User: The target is a bacterial BRCT domain-containing protein, possibly just one domain of it, and the binder is a 93-residue minibinder.

Target sequence: MKDSYLVSDIFDNLSFVFTGSLEKLKRNDAKNIVELNGGRVSSSVSKNTSFLVAGSSAGSKLKKAQELGVKVITEFDFLKMIENE

Starting design: SRILTFKELVARKEPVNLLFYYALDLAKGEDRKIAERQAEAADFVFEQLFDAKDEKGYITKREARRAQNALKKSLKFLKVFLPEQEAKNKLNN

A model of the two together, with the target as the first chain:
């Protein structure tokens, strides 16, 4: 039925934080994509964060990710991760 | 002052981010924690703004005003904080 998609596991055990203004995705849509593919989304950056997805005008979360050594990627990079089927 | 658009608010946040980065680089100890809390407060407002923006990029008047007030508060803080930190750092010369 239209309510079901096969859930992939490409983000299994991965956690994401989104910050700043995204160009293509609404923040809620980005969250849903992560969760549909087995990942988790958090509002704060920690040492356990897998990726910070930084849009324009990313604030102190970007600086914190850099200080904690969290991998920072762009929205384009994020979309490329889901582009592979 | 007039109500700013989403695009104008994002553009005005960028230099505030840079000033906070500079403040965090200058400040030590408790002063750095104070600057961190101020940056986080402004960022919290803007993250809510980013979440609230509709599919066409529009925001409500209330949302815009909250973001404008957050920018004003940040600049008021930085106007005092940065010269104080620069003066403290001169003692090391």
């Amino acid at each position: 039925m239209k309510d079901s998609y096969l859930v992939s596991d490409i983000f299994d055990n991965l956690s994401f934080v989104f910050t700043g203004s995204l160009e293509k995705l609404k923040r809620n849509d980005a969250k849903n994509i992560v969760e549909l593919n087995g990942g988790r989304v958090s509002s704060s950056v920690s040492k356990n964060t897998s990726f910070l997805v930084a849009g324009s005008s990313a604030g102190s979360k970007l600086k914190k990710a850099q200080e904690l050594g969290v991998k920072v990627i762009t929205e384009f990079d994020f979309l490329k991760m889901i582009e592979n089927e | 002052s007039r109500i700013l658009t989403f695009k104008e608010l994002v553009a005005r946040k960028e230099p505030v981010n840079l000033l906070f980065y500079y403040a965090l680089d200058l400040a030590k100890g408790e002063d750095r924690k104070i600057a961190e809390r101020q940056a986080e407060a402004a960022d919290f407002v803007f993250e809510q703004l980013f979440d609230a923006k509709d599919e066409k990029g529009y925001i409500t008047k209330r949302e815009a005003r909250r973001a404008q007030n957050a920018l004003k508060k940040s600049l008021k803080f930085l106007k005092v904080f940065l010269p104080e930190q620069e003066a403290k750092n001169k003692l090391n010369n």

How does this design sit on the target?

Advisor: It has no placement that can be trusted, so no contacts can be assigned to it. All structures and outcomes here are computed, and none has been tested experimentally.

User: Take binder substitution P15->A, in helix 1, where the proline has no known contacts. Does it undermine predicted binding?

Advisor: Yes, it does, and the placement stays uncertain. Alanine usually suits a helix better than proline, but that brings no benefit here, and there are no contacts to explain why. The starting design remains the current lead.

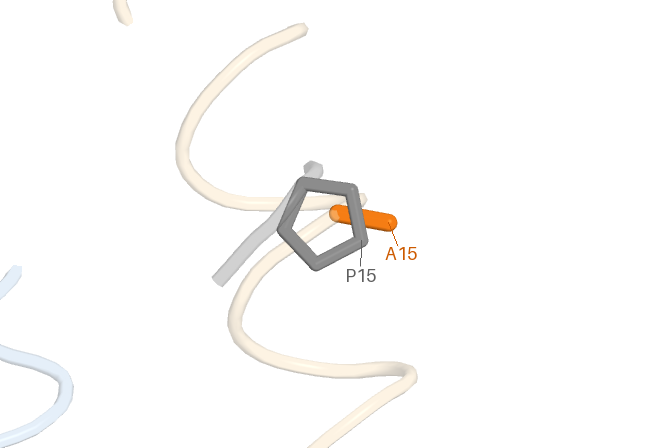
Binder P15->A has no target residue near enough to draw; close-ups show old side chains in gray, new ones in orange and target residues in blue. In every panel, a dashed line is a polar contact in that particular model; some don't hold up in repeat predictions, and the text doesn't count them.

User: R32->K and E47->T change two binder residues in helix 2, neither with known contacts. Is predicted affinity intact?

Advisor: No, it drops, and the binder still finds no clear position. One substitution keeps a positive charge and the other removes a negative one, but their effects cannot be separated.

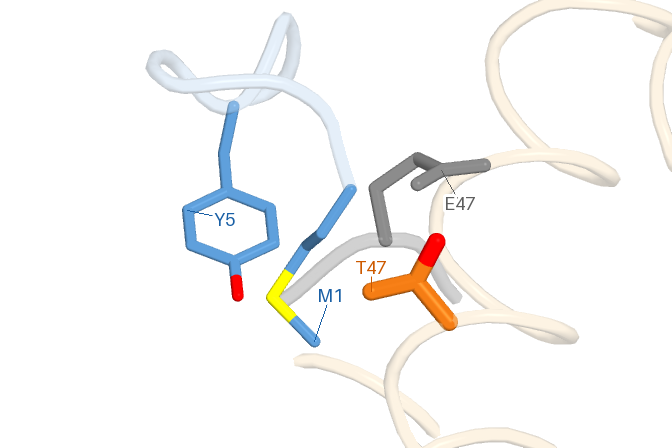
Binder E47->T near target M1 and Y5, with the old binder laid onto the new pose.

User: K53->E reverses a charge in binder helix 2, again with no known partner. Is the variant predicted to be weaker?

Advisor: No, predicted binding is about the same, and the placement is still unresolved. Charge here seems to matter little in this design. The current lead keeps K53.

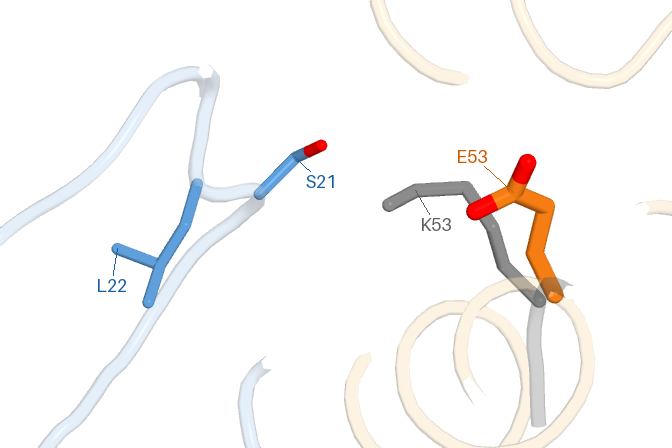
Binder K53->E near target S21 and L22.

User: Y22->R and L24->F replace two residues without assigned contacts in binder helix 1. Do they undermine the current lead?

Advisor: No, they improve predicted binding, and this variant becomes the current lead. It has a credible pose, with binder F24 lying against target K63 and binder R22 making no consistent contact. An aromatic ring can cover the hydrocarbon stretch of a lysine, which may help, though neither substitution can take the credit alone.

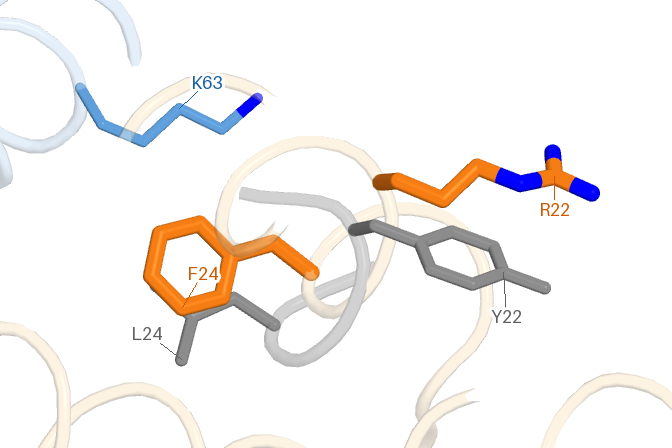
Binder L24->F and Y22->R, with target K63.

User: Binder N17, in helix 1, now hydrogen bonds to the backbone of target S57 and A58. Does N17->Q leave predicted affinity intact?

Advisor: No, it falls, and the pose becomes unreliable. Glutamine keeps the amide but is one carbon longer, so it probably overshoots this close-lying target loop.

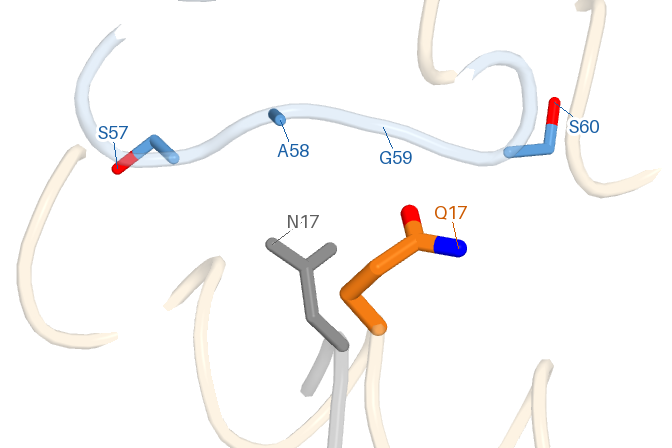
Binder N17->Q beside target S57, A58, G59 and S60.

User: In binder helix 2, E40 grazes target S60, while D54 rests against target R27 and hydrogen bonds to its backbone. Do E40->M and D54->E weaken predicted binding?

Advisor: Yes, and the variant has no dependable placement. The longer glutamate may spoil the backbone hydrogen bond, but the methionine could also contribute.

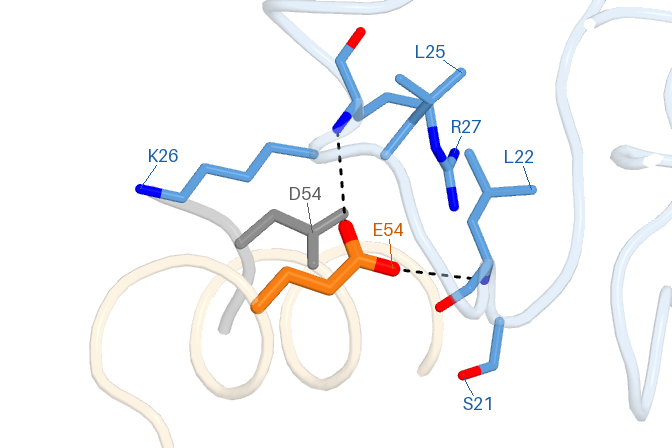
Binder D54->E near target S21, L22, L25, K26 and R27.

User: D54->P alone changes that same binder partner of target R27. Does it undermine the modelled interaction?

Advisor: Yes, severely, and the pose is no longer credible. Proline cannot make aspartate's side-chain hydrogen bond and may also distort helix 2. Both variants at this position are consistent with a preference for the short acid.

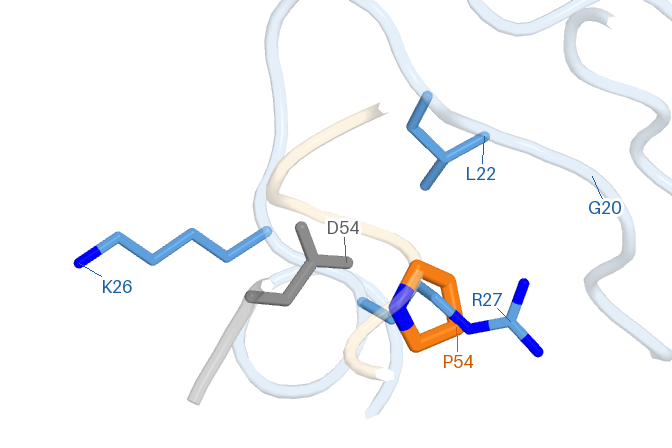
Binder D54->P laid onto the earlier pose, near target G20, L22, K26 and R27.

User: Binder E36, in helix 2, has no lasting contact with the target. Is predicted affinity intact after E36->Q?

Advisor: No, it drops, and the placement becomes doubtful. The contacts do not explain this. The lost charge might matter within the binder itself, but that is a guess.

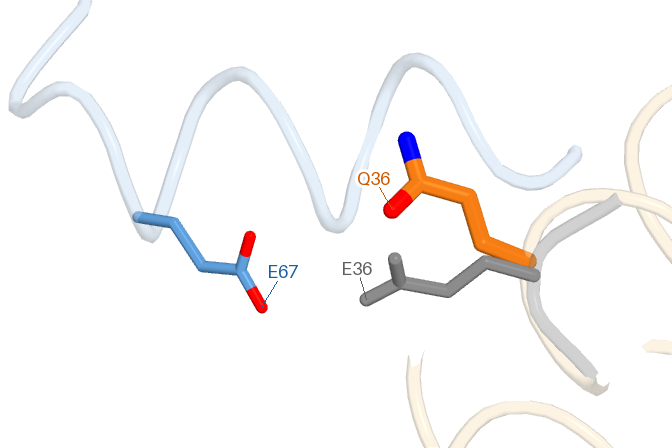
Binder E36->Q near target E67.

User: E40->A on its own trims the binder residue that grazes target S60. Is this a weaker binder in the predictions?

Advisor: No, it is about level. A40 makes no consistent contact. Elsewhere, binder D43 and E47 lose their close fit against target S60 and T19, respectively. Binder R32 moves away from the like charge of target K63, while binder D25 approaches that of target E67. The glutamate looks dispensable, but with no gain the current lead keeps it.

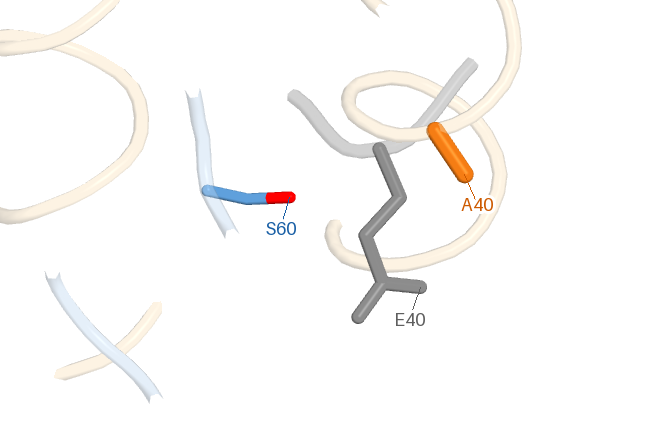
Binder E40->A beside target S60.

User: Binder E14, in helix 1, hydrogen bonds to the side chain and backbone of target S57. Does E14->S undermine predicted binding?

Advisor: No, it keeps pace. S14 bonds to the side chain of target S57 but not its backbone, and binder R32, D43 and E47 shift as they do with E40->A. A small polar group apparently suffices here. The current lead is unchanged.

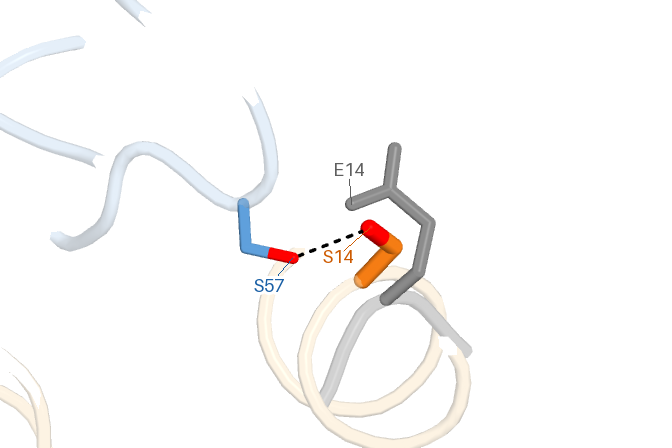
Binder E14->S beside target S57.

User: Binder E47 lies against target T19, hydrogen bonds to it and to the backbone of target G20, and forms a salt bridge with target R27. Does E47->S leave predicted affinity intact?

Advisor: No, affinity is predicted to fall, and the pose is uncertain. Serine probably lacks the reach and charge to link these partners. The earlier loss in the variant containing E47->T fits that reading, though it is weaker evidence.

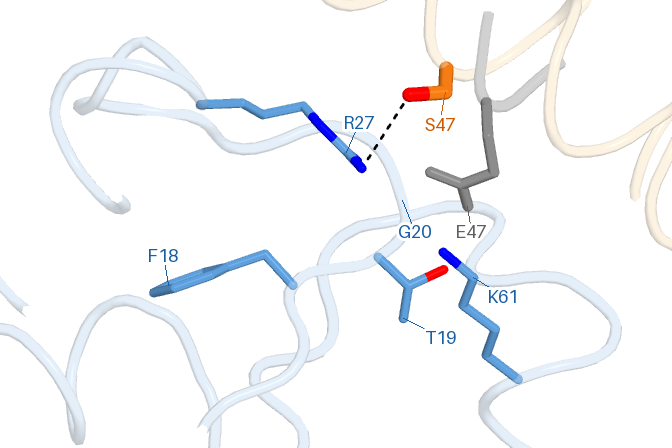
Binder E47->S near target F18, T19, G20, R27 and K61.

User: N17->D turns the binder amide that bonds to the backbone of target S57 and A58 into an acid. Does it weaken predicted binding?

Advisor: No, predicted binding is far stronger, and this becomes the current lead. D17 bonds to the backbone of target G59 instead, and binder F50 gains contact with target R27. The side shifts seen with E40->A recur, but they brought no net gain there. Aspartate keeps asparagine's length, unlike glutamine, and its carboxylate likely makes a better acceptor for the loop's backbone NH.

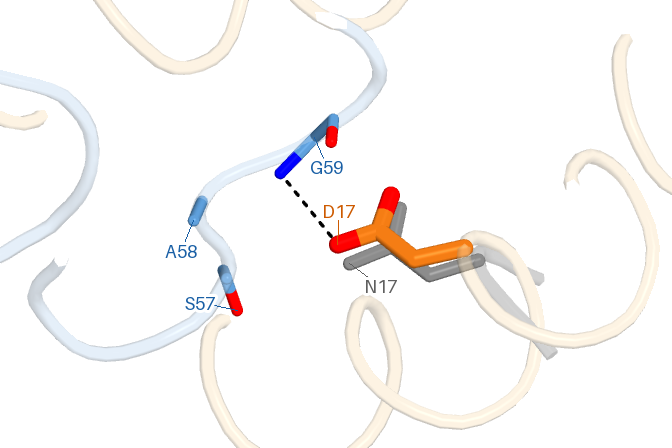
Binder N17->D beside target S57, A58 and G59.

User: Binder K13, in helix 1, leans on target S57, and binder A39, in helix 2, just brushes target S60. Do K13->R and A39->P undermine the current lead?

Advisor: Yes, predicted binding is much worse, with no trustworthy pose. A proline inside helix 2 is a plausible cause, since it breaks backbone hydrogen bonding, but the bulkier arginine cannot be excluded.

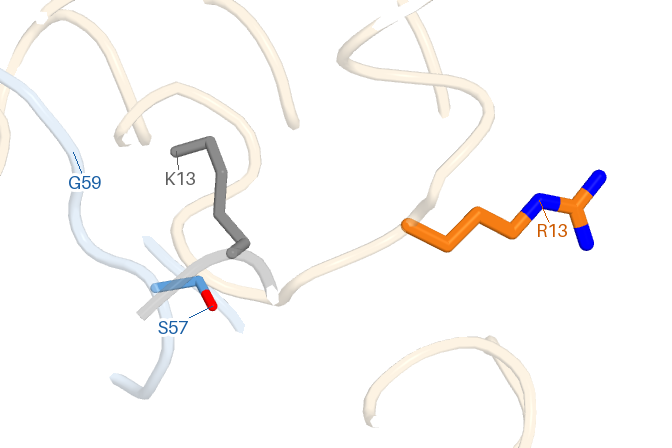
Binder K13->R laid onto the earlier pose, near target S57 and G59.

User: Binder D43, in helix 2, sits against target G59 and hydrogen bonds to the backbone and side chain of target S60. Is predicted affinity intact with D43->R?

Advisor: No, it drops sharply, and the binder loses its defined position. Arginine swaps a compact acceptor for a long positive donor, probably a poor match for backbone NH groups in a lysine-rich region.

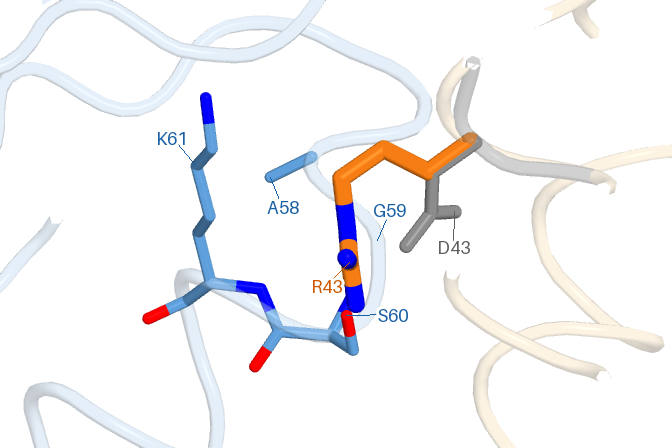
Binder D43->R laid onto the earlier pose, near target A58, G59, S60 and K61.

User: Binder K13 leans on target S57. Binder Y21, also in helix 1, covers target G59 and K63 and hydrogen bonds to the G59 backbone. Do K13->I and Y21->D make a weaker predicted binder?

Advisor: Yes, much weaker, and the placement is unreliable. Aspartate cannot supply the ring's broad surface or reach, which may account for it. However, both variants that change K13 carry another substitution, so its share is unknown.

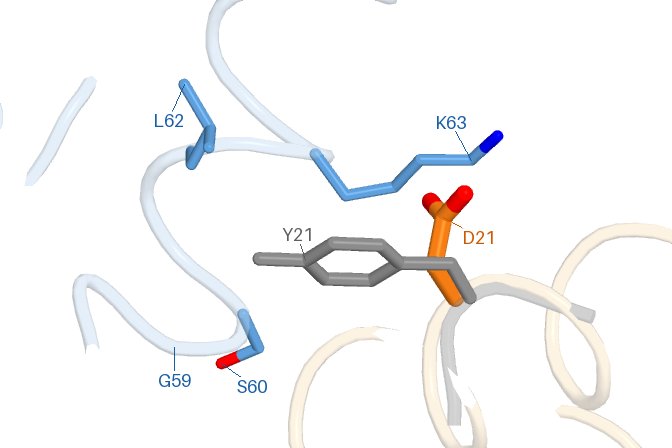
Binder Y21->D laid onto the earlier pose, near target G59, S60, L62 and K63.

User: Binder K53 makes no consistent target contact in the current lead. Does K53->Y undermine predicted binding?

Advisor: No, it builds on it, and the variant becomes the current lead. Y53 has no consistent contact either, so the interface does not explain the gain. An effect within the binder is possible. Simply losing the positive charge seems a less likely reason, since K53->E was neutral, albeit in the starting design.

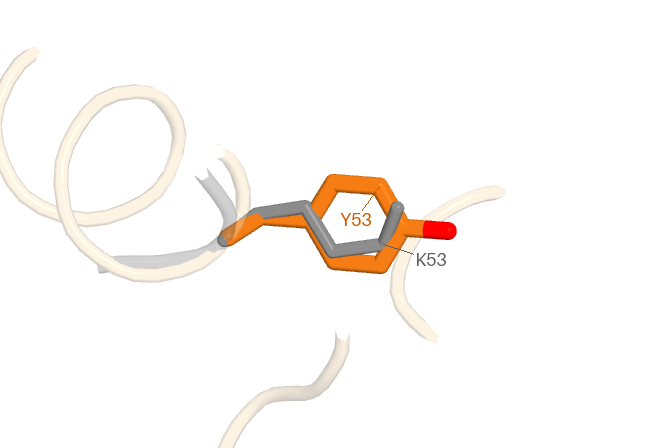
Binder K53->Y, with no target residue near enough to draw.

User: Binder V10, in helix 1, hydrogen bonds to target S57 through its own backbone. Does V10->A leave predicted affinity intact?

Advisor: No, it falls steeply, even though A10 keeps that bond. Binder F50 leaves target R27 and lies against target S57 instead. Valine's bulk may hold the neighboring ring in place, so a residue that binds through its backbone can still need its side chain.

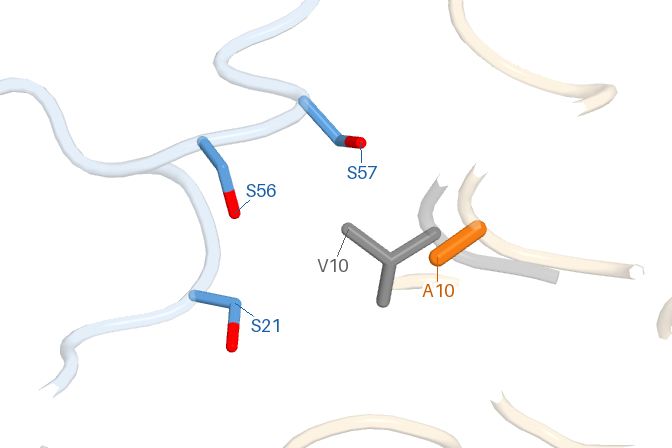
Binder V10->A near target S21, S56 and S57.

User: Binder R32 forms a salt bridge with target E67. Does R32->N weaken predicted binding?

Advisor: Yes, greatly, and no convincing pose remains. Asparagine is short and neutral, so it presumably cannot replace the bridge. The earlier variant with R32->K kept the charge and also fared worse, but it changed E47 too and leaves lysine's suitability open.

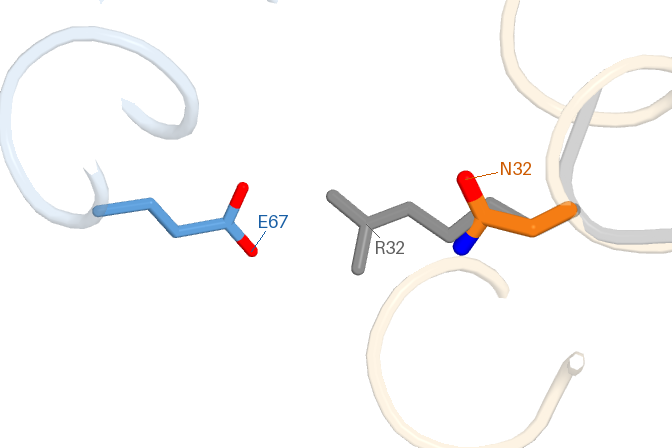
Binder R32->N laid onto the earlier pose, near target E67.

User: Binder F24 rests against target S60 and K63. Does F24->Q undermine the modelled interaction?

Advisor: Yes, predicted binding is worse. Q24 still meets target K63 but loses target S60, and binder R32 ends up near the like charge of K63. The ring probably covers this patch better than a flexible polar chain, which supports a role for F24 in the earlier paired gain.

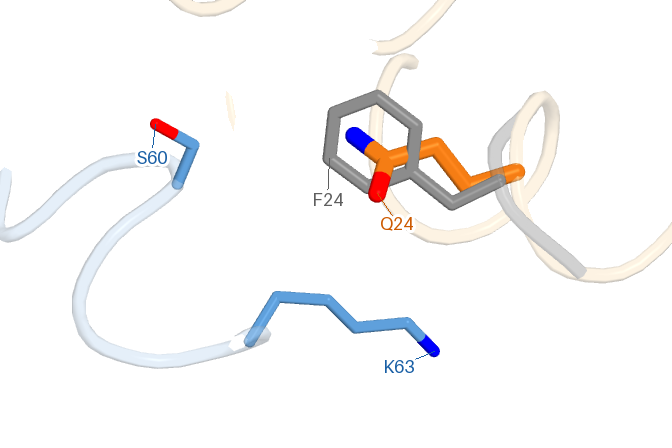
Binder F24->Q beside target S60 and K63.

User: Which design is best overall, and what does this target want from a binder?

Advisor: The best carries N17->D, Y22->R, L24->F and K53->Y. It is predicted to bind far better than the start, with a confidently modelled interface.

Final design: SRILTFKELVARKEPVDLLFYRAFDLAKGEDRKIAERQAEAADFVFEQLFDAYDEKGYITKREARRAQNALKKSLKFLKVFLPEQEAKNKLNN

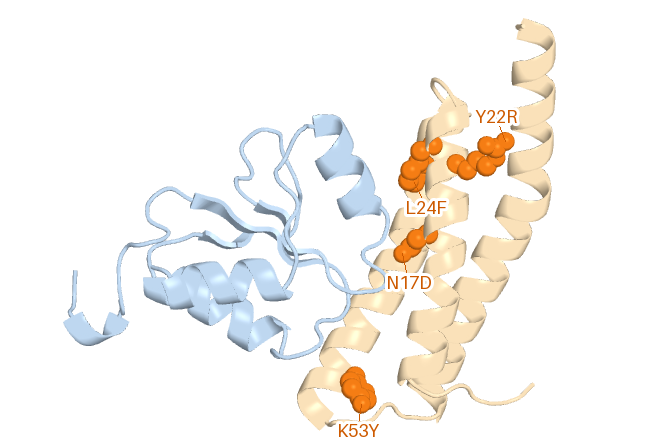
The final complex, with the target pale blue, the binder pale orange and the side chains that differ from the start as orange spheres.

The predictions favor short acids at binder positions 17 and 43, bonding to the backbone of target G59 and S60. They favor aromatic rings at binder 24, and probably 21, over the target's G59, S60 and K63. Beside target S57, binder 10 prefers valine to alanine, while binder 14 accepts glutamate or serine.

Around target R27, the favored arrangement has binder E47 and D51 forming salt bridges, D54 bonding to the backbone, and F50 covering target G20, S21 and R27. On the other side, binder R32 pairs with target E67, and binder D25 pairs with target K63 despite lying near E67. D25, F50 and D51 are never varied, so their roles rest on the modelled structure alone.

Away from the contacts, the predictions favor keeping E36 and placing tyrosine at binder 53, for unclear reasons. They argue against lengthening the side chain at binder 17, reversing the charge at 43, replacing R32 or E47 with short neutral residues, and putting proline into helix 2.